Interviewer: One aspartate stands out at this site, sitting in a loop with other acidic residues close by. It belongs to a DUF5666 domain-containing protein from Thermodesulfobacteriota.

The target sequence is: MTETTTIRGIVIPVAWDEKGDVISVAIATYQEEKYLVADSSTGRRLISLLKKSVAVEGVIKDEDTDKIIYAKTIRIDQYGTQDTGRKTNQINGK

The starting nanobody is: QVQLQESGGGLVQPGGSLRLSCAASGTSSRLVAMGWYRQAPGKERELVASILADGSIKYAESVEGRFTISRDNVKNTLYLQMNSLKPEDTAMYYCRDKLSDSWGQGTQVTVSS

Backbone model:
Amino acid sequence: MTETTTIRGIVIPVAWDEKGDVISVAIATYQEEKYLVADSSTGRRLISLLKKSVAVEGVIKDEDTDKIIYAKTIRIDQYGTQDTGRKTNQINGK
Amino acid sequence: QVQLQESGGGLVQPGGSLRLSCAASGTSSRLVAMGWYRQAPGKERELVASILADGSIKYAESVEGRFTISRDNVKNTLYLQMNSLKPEDTAMYYCRDKLSDSWGQGTQVTVSS
């Protein structure tokens, strides 16, 4: 049974190629947990979102104490939340 | 995609040593979350050693102190140095890239007198 979880945090780099370009990322949460982003087409899109606050929905697996998220959807949390709900990308709350 | 190719297995006497290699190719990868796993006949595949994302290393209790995992990012290769080998270490050994969930074909290690 495949259940998804949404995690929220900041996109951080975890691997670089020979030129110094980021090739793998993780999501760092407020609780200082780090979720490695699995190599998939959806997960690779997070590389362009370095330093952004995001909400990532996906399946989480523990692999030898590494936590890995297989991303299904990505939402960028933007500043400001309007209670009207027109455009809401939240970081830390509401 | 990442392709993984193991080598270095073979037949060795108890107490002997082997060094396994896992060459990674395809996508440019820095071998961030890699591991060695093994499967003996009739048993489930089990972790032997892994390099975690934070750079720390985890070993199965049965191999700690005897096996050493390492990587060479220039050669894009993961290693497993196996010392003081025991008959219980006999298994097919697999390299894995956890982020892509890619496995190598395996290399056989047989420890027998």

Numbering is sequential along each chain, with no antibody scheme. How do the two meet?

Designer: Every structure and effect on binding here comes from computation, not measurement. That aspartate is the target's Asp64, met by the binder's framework residues Tyr37 and Leu47. In the binder's CDR3, Lys98 forms salt bridges with Asp64 and Asp66, Arg96 pairs with Glu63, and Leu99 hydrogen-bonds to Asp39, backbone to backbone. The target also offers nonpolar side chains, including Ala15 and Leu36.

Interviewer: The first candidate changes the binder's serine 29 to threonine, serine 50 to glycine and serine 100 to arginine. What happens?

Designer: These serines, in CDR1, CDR2 and CDR3, only graze the target's Ile23, Asp64 and Asp39, respectively. Predicted affinity stays about level, so the start remains the running best. Arg100 gains a salt bridge with Asp39, while Thr29 and Gly50 make no lasting contact.

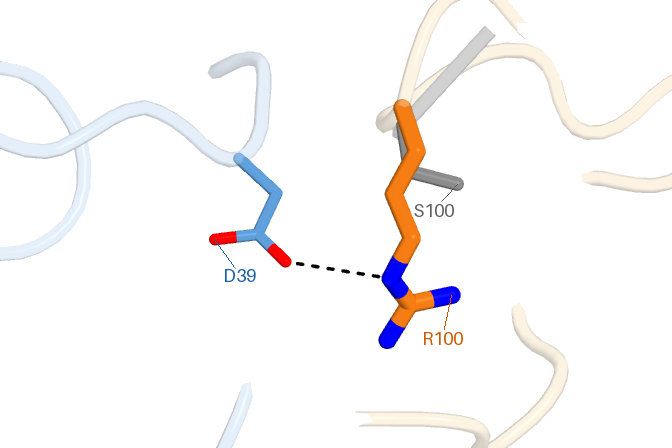
Serine 100 to arginine beside Asp39, with the old side chain gray, the new one orange and target residues blue. Throughout, dashed lines are the polar contacts of just the one model drawn; the discussion ignores those that don't recur across predictions.

Interviewer: What about serine 28 to alanine?

Designer: Ser28, in CDR1, brushes the target's Ile23. The modelled interface is essentially unchanged. Alanine finds no stable partner, suggesting the hydroxyl contributes little.

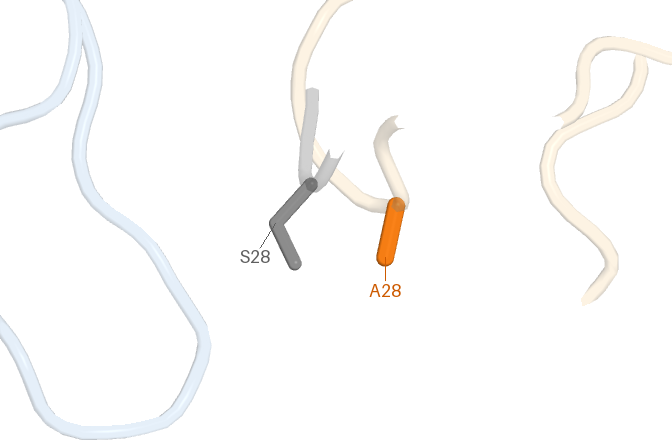
Serine 28 to alanine, with no target residue close enough to draw.

Interviewer: And serine 50 to glutamate?

Designer: Ser50 lies at the edge of the target's Asp64. The edit is predicted to weaken binding, and no reliable pose emerges. A carboxylate is probably unwelcome so near Asp64 and Asp66.

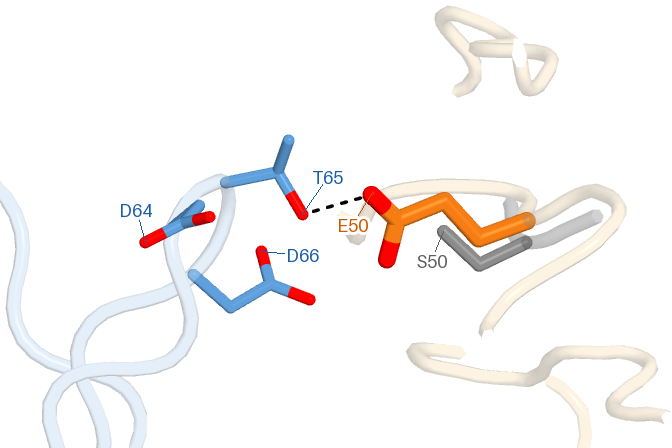
Serine 50 to glutamate near the target's Asp64, Thr65 and Asp66.

Interviewer: Suppose we pair serine 28 to aspartate with alanine 33 to tyrosine, both in CDR1.

Designer: Ser28 skims the target's Ile23, and Ala33 skims Leu36 and Asp66. Predicted affinity falls, and the pose is uncertain. Added negative charge or a crowded ring could be responsible, but the pair doesn't separate them.

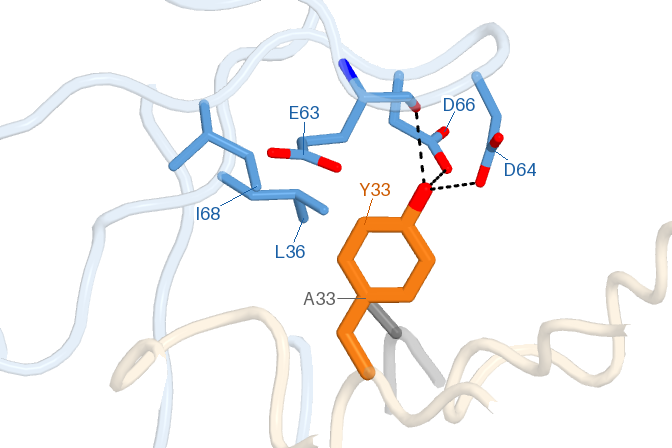
Alanine 33 to tyrosine among the target's Leu36, Asp64 and Asp66.

Interviewer: How about isoleucine 57 to threonine, serine 100 to arginine and aspartate 101 to phenylalanine?

Designer: Ile57, in CDR2, has no regular partner, while Ser100 and Asp101 lightly touch the target's Asp39 and Tyr70. The modelled interface improves, making this the running best, with all three edits carried forward. Phe101 settles against Ala38, Lys61, Ile68 and Tyr70, Arg100 pairs with Asp39, and Thr57 stays uninvolved. Elsewhere, the binder's Arg30 reaches Glu18 and its Lys58 hydrogen-bonds to Thr65, though its Leu52 leaves Asp66. Trading an acid for a ring on a largely nonpolar patch is a plausible explanation, but no edit is isolated.

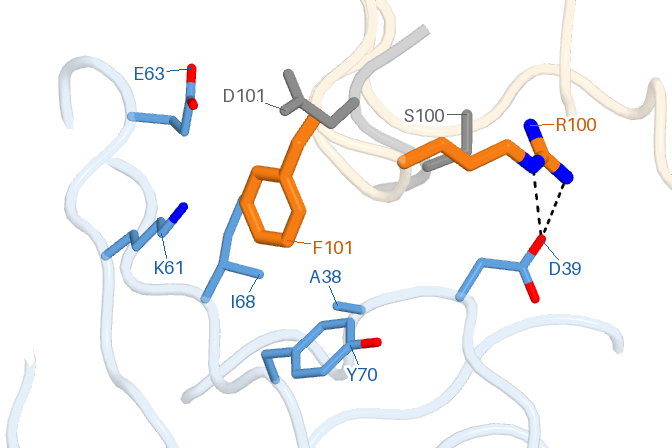
Aspartate 101 to phenylalanine and serine 100 to arginine, with the target's Ala38, Asp39, Lys61, Ile68 and Tyr70.

Interviewer: From there, what do arginine 30 to tyrosine and arginine 100 to valine do?

Designer: Arg30, in CDR1, rests on the target's Asp17 and Ile23 and pairs with Glu18, while Arg100 pairs with Asp39. Predicted affinity falls sharply, with no dependable pose. Removing both positive charges probably costs attraction to this acidic surface.

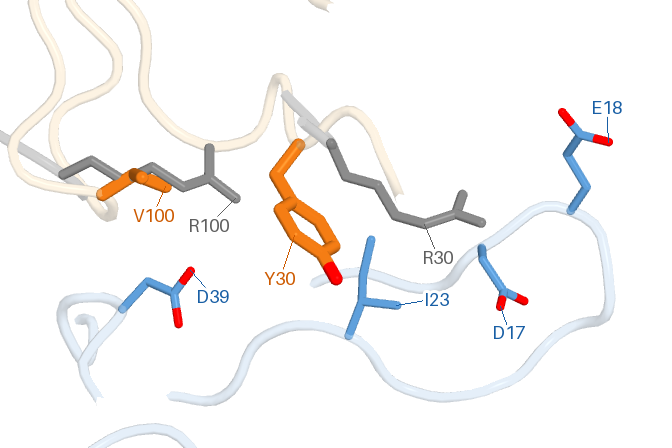
Arginine 30 to tyrosine and arginine 100 to valine, with the target's Asp17, Glu18, Ile23 and Asp39.

Interviewer: Take serine 28 to glycine with alanine 53 to serine.

Designer: Ser28 now grazes the target's Asp39 and Arg44, and Ala53, in CDR2, lies against Leu36. Predicted binding hardly moves, so neither edit is kept. Gly28 has no steady partner, and Ser53 swaps the nonpolar contact for a hydrogen bond to Val14's backbone, perhaps an even exchange.

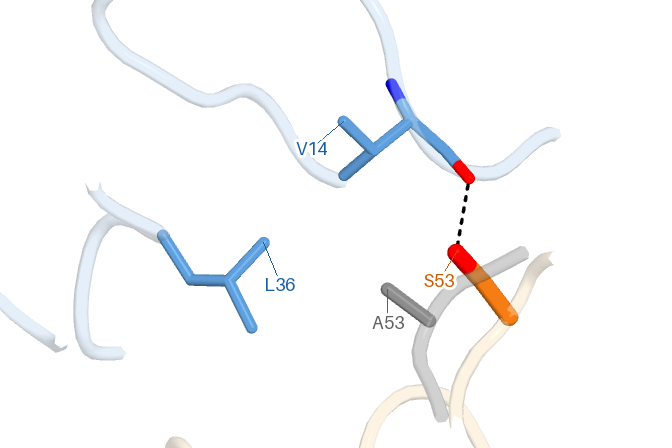
Alanine 53 to serine near the target's Val14 and Leu36.

Interviewer: What about lysine 98 to histidine?

Designer: Lys98 leans on the target's Glu63 and bridges Asp64 and Asp66. The modelled interface deteriorates severely, leaving no convincing pose. Histidine is shorter and mostly uncharged, so it probably cannot satisfy that acidic cluster.

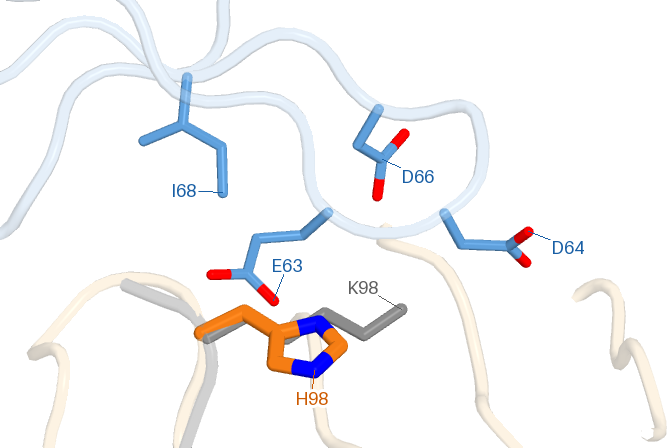
Lysine 98 to histidine beside the target's Glu63, Asp64 and Asp66.

Interviewer: Consider serine 50 to arginine, arginine 96 to glutamate and phenylalanine 101 to leucine.

Designer: Ser50 brushes the target's Asp64, Arg96 pairs with Glu63, and Phe101 covers the patch around Ile68 and Tyr70. Together they are predicted to weaken binding greatly, and the pose is unresolved. Charge reversal opposite Glu63 is a natural suspect, though a bulky Arg50 or the lost ring may also matter.

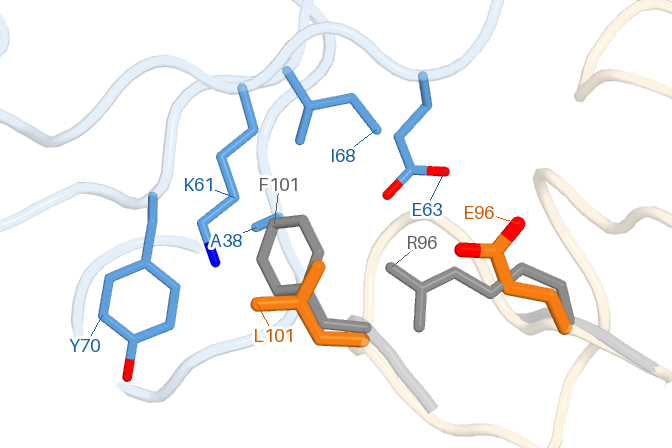
Phenylalanine 101 to leucine and arginine 96 to glutamate, laid onto the earlier design's pose, with the target's Glu63, Ile68 and Tyr70.

Interviewer: And serine 50 to threonine?

Designer: Ser50 still has only its faint contact with the target's Asp64. Predicted affinity holds steady, and serine stays. Threonine just grazes Asp66, so small neutral residues seem tolerated here without adding much.

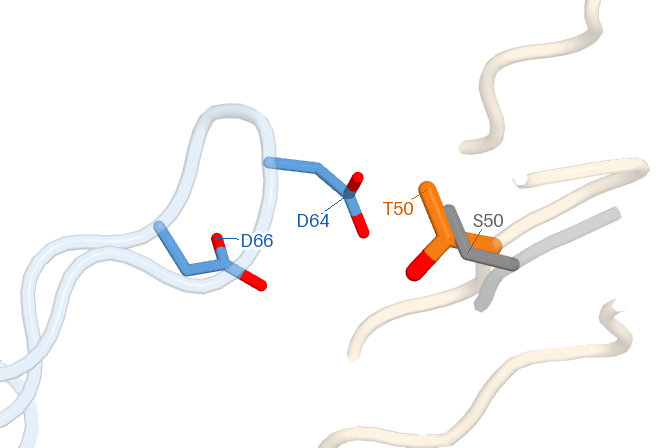
Serine 50 to threonine near the target's Asp64 and Asp66.

Interviewer: What does alanine 53 to arginine do?

Designer: Ala53 sits against the target's Leu36. This edit is predicted to strengthen binding and joins the running best. Arg53 stretches along Ala15 and Ile23 and hydrogen-bonds to Trp16's backbone. Its length probably lets it combine nonpolar contact with a polar bond, as serine did not. The gain comes even though the binder's Arg30 lets go of Asp17 and Glu18, and its Lys58 loses the hydrogen bond to Thr65.

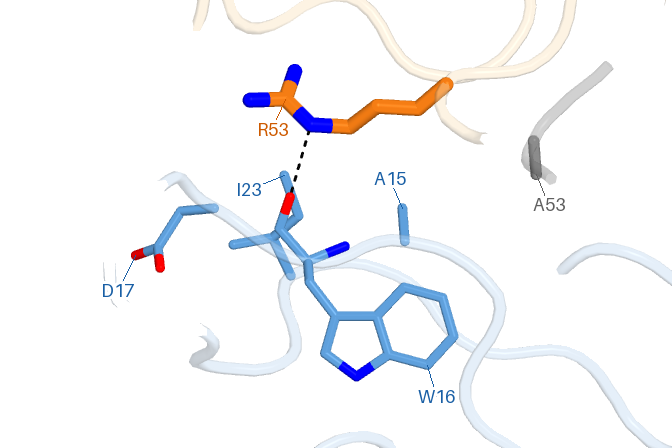
Alanine 53 to arginine, with the old binder laid onto the new pose, beside the target's Ala15, Trp16, Asp17 and Ile23.

Interviewer: With that in place, what about arginine 30 to asparagine?

Designer: Arg30 now rests only on the target's Ile23. The modelled interface is much the same, so the edit isn't adopted. Asn30 just skims Ile23, while the binder's Tyr37 gains contact with Asp64. With its salt bridge already gone, arginine apparently has little to lose.

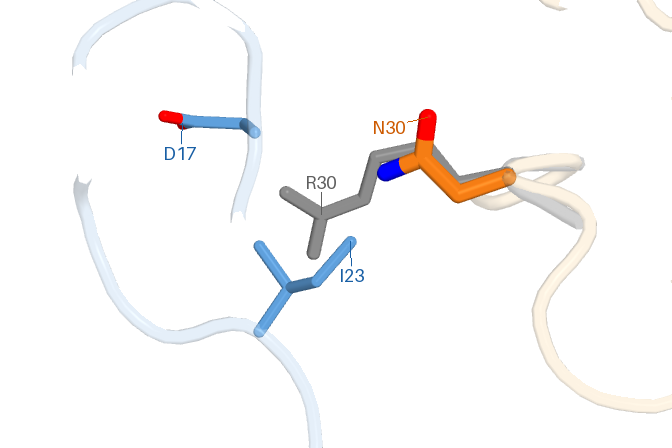
Arginine 30 to asparagine near the target's Asp17 and Ile23.

Interviewer: Now take arginine 53 to leucine, arginine 96 to isoleucine and leucine 99 to asparagine.

Designer: Arg53 holds the target's Ala15, Trp16 and Ile23, and Arg96 pairs with Glu63. Leu99 nestles among Leu36, Ala38 and Ile68, its backbone bonded to Asp39. Predicted affinity falls steeply, with no trustworthy pose. Losing positive charges and putting an amide on a nonpolar patch could each contribute.

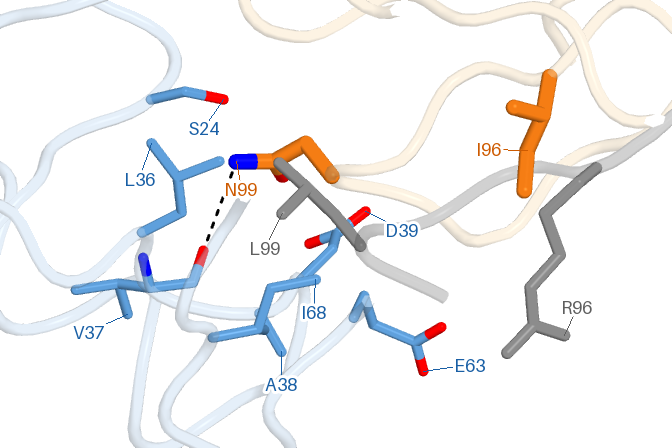
Leucine 99 to asparagine and arginine 96 to isoleucine, with the target's Leu36, Ala38, Asp39, Glu63 and Ile68.

Interviewer: How does lysine 58 to histidine fare?

Designer: Lys58, in CDR2, lies against the target's Thr65. The modelled interface deteriorates greatly. Yet histidine keeps that contact, and the only other loss is between the binder's Arg53 and Ile23. The contacts don't explain so large a drop, though reduced positive charge near Asp64 and Asp66 might.

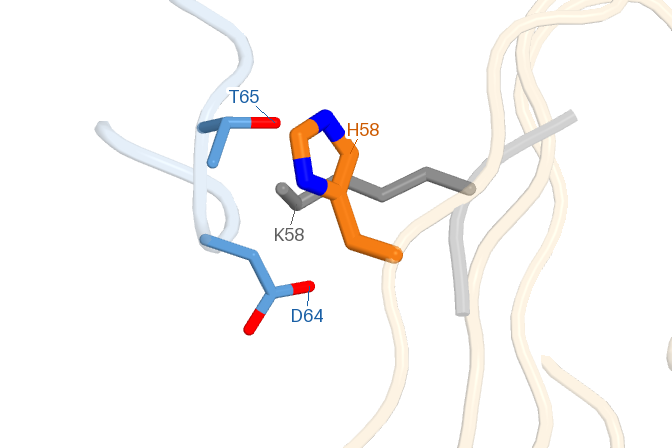
Lysine 58 to histidine beside the target's Asp64 and Thr65.

Interviewer: What about arginine 30 to lysine with alanine 33 to leucine?

Designer: Arg30 rests on the target's Ile23, and Ala33 only brushes Leu36. Predicted affinity rises, and both edits enter the running best. Lys30 touches Asp17 and Ile23 and pairs with Glu18, while Leu33 lies against Asp66. The binder's Arg53 also reaches Glu18 and its Lys58 regains the hydrogen bond to Thr65, although its Leu99 leaves Leu36. Better filling and charge pairing may both help, but neither edit can be credited alone.

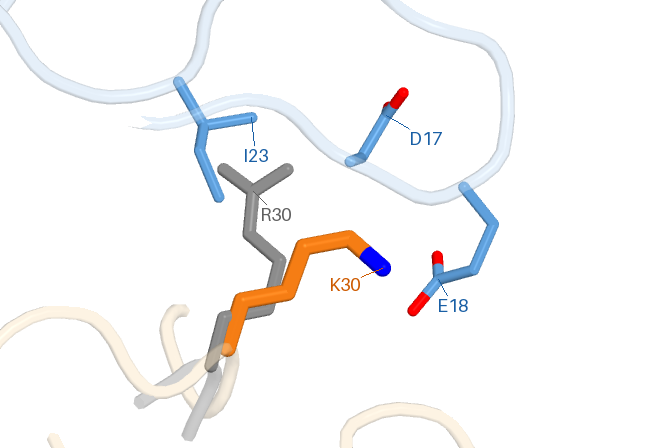
Arginine 30 to lysine beside the target's Asp17, Glu18 and Ile23.

Interviewer: Suppose we combine lysine 30 to phenylalanine, leucine 99 to valine and arginine 100 to lysine.

Designer: Lys30 pairs with the target's Glu18, Leu99 touches Ile68 and bonds to Asp39's backbone, and Arg100 pairs with Asp39. The combination is predicted to weaken binding markedly, and no credible pose appears. Phenylalanine cannot form a salt bridge, valine may fall short of Ile68, and lysine may pair differently, so the cause is open.

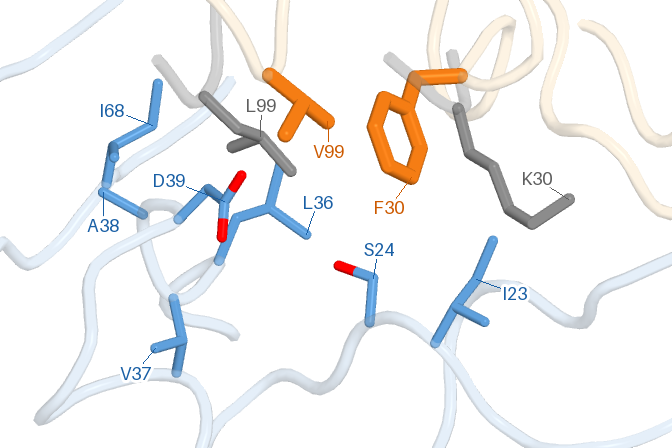
Leucine 99 to valine and lysine 30 to phenylalanine, with the target's Ile23, Leu36, Asp39 and Ile68.

Interviewer: And lysine 30 to histidine, lysine 58 to tyrosine and leucine 99 to valine?

Designer: Lys30 and Leu99 start with those same contacts, while Lys58 bonds to the target's Thr65 and pairs with Asp66. There is a large fall in predicted affinity, and the pose is again uncertain. Valine 99 is shared with the previous candidate, but so is lost positive charge, and either could be responsible.

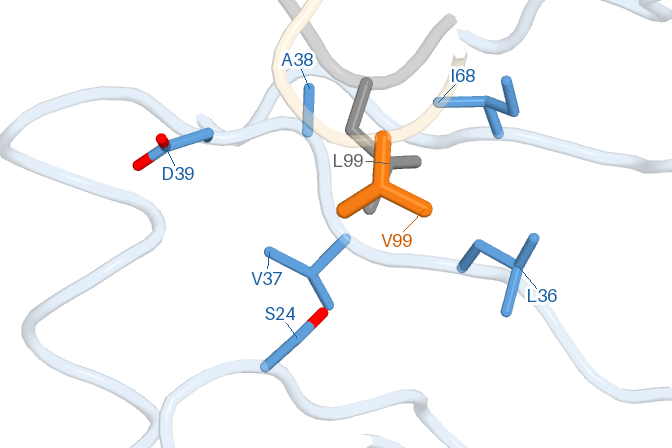
Leucine 99 to valine among the target's Leu36, Ala38, Asp39 and Ile68.

Interviewer: What happens with arginine 53 to methionine and lysine 98 to arginine?

Designer: Arg53 spans the target's Ala15, Trp16, Glu18 and Ile23, while Lys98 engages Glu63, Asp64 and Asp66. The modelled interface deteriorates sharply. Met53 shifts to Val14 and Leu36, giving up the polar bonds. Arg98 keeps its partners and adds a salt bridge with Glu63, but the binder's Val32 loses Ile23 and Ser24, and its Leu33 loses Asp66. The extra salt bridge evidently doesn't compensate.

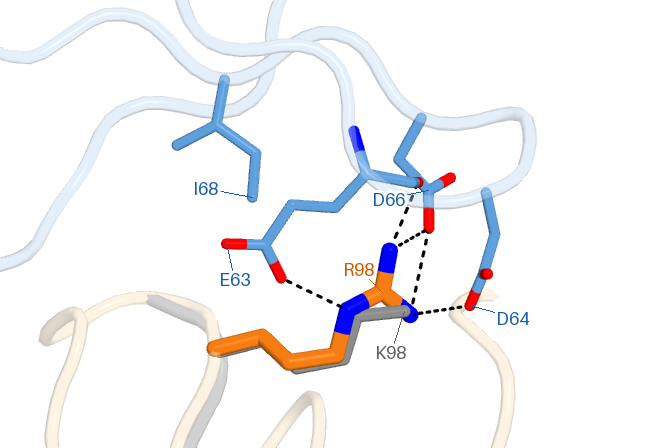
Lysine 98 to arginine beside the target's Glu63, Asp64, Asp66 and Ile68.

Interviewer: How about lysine 30 to arginine, arginine 53 to alanine and lysine 98 to arginine?

Designer: Lys30 and Arg53 both pair with the target's Glu18, and Lys98 sits in the acidic cluster. Predicted affinity falls a long way. Arg30 keeps the lysine's contacts and Arg98 again adds a salt bridge, but Ala53 only grazes Ala15, and Leu33 leaves Asp66. Losing Arg53 probably hurts, given its earlier advantage over alanine. Arg98 never appears alone, so its own effect is unknown.

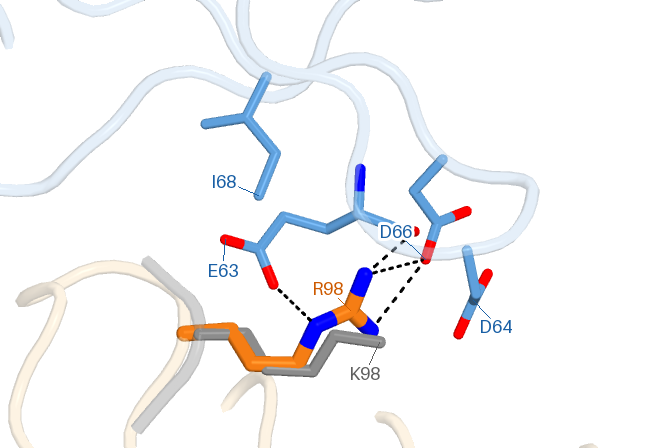
Lysine 98 to arginine in this combination, with the target's Glu63, Asp64, Asp66 and Ile68.

Interviewer: Which design comes out best overall?

Designer: The one carrying Lys30, Leu33, Arg53, Thr57, Arg100 and Phe101. Its predicted affinity is far above the start's, and its interface is modelled with confidence.

Its sequence is: QVQLQESGGGLVQPGGSLRLSCAASGTSSKLVLMGWYRQAPGKERELVASILRDGSTKYAESVEGRFTISRDNVKNTLYLQMNSLKPEDTAMYYCRDKLRFSWGQGTQVTVSS

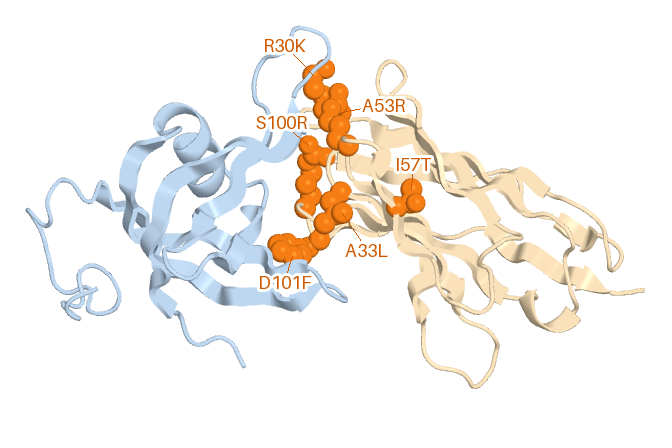
The whole final complex, with the target pale blue, the binder pale orange and side chains that differ from the start as orange spheres.

Interviewer: So what does this target want from a binder?

Designer: The predictions favor long, positive side chains facing its acids: the binder's Lys98 at Asp64 and Asp66, Lys58 at Thr65 and Asp66, and Arg53 reaching Glu18 and Trp16's backbone. Single edits support those choices. Arg96 at Glu63, Arg100 at Asp39 and Lys30 at Glu18 fit the pattern, on less direct evidence.

They also favor nonpolar contact around those charges, with the binder's Phe101 against Ile68 and Tyr70, Leu99 against Ile68, Val32 against Ala15 and Ile23, and Leu33 beside Asp66. Its Tyr37 and Leu47 flank Asp64, and position 50 appears to suit a small neutral residue. They disfavor acids near the target's acidic loop, histidine in place of Lys58 or Lys98, and combinations that give up Arg53's reach.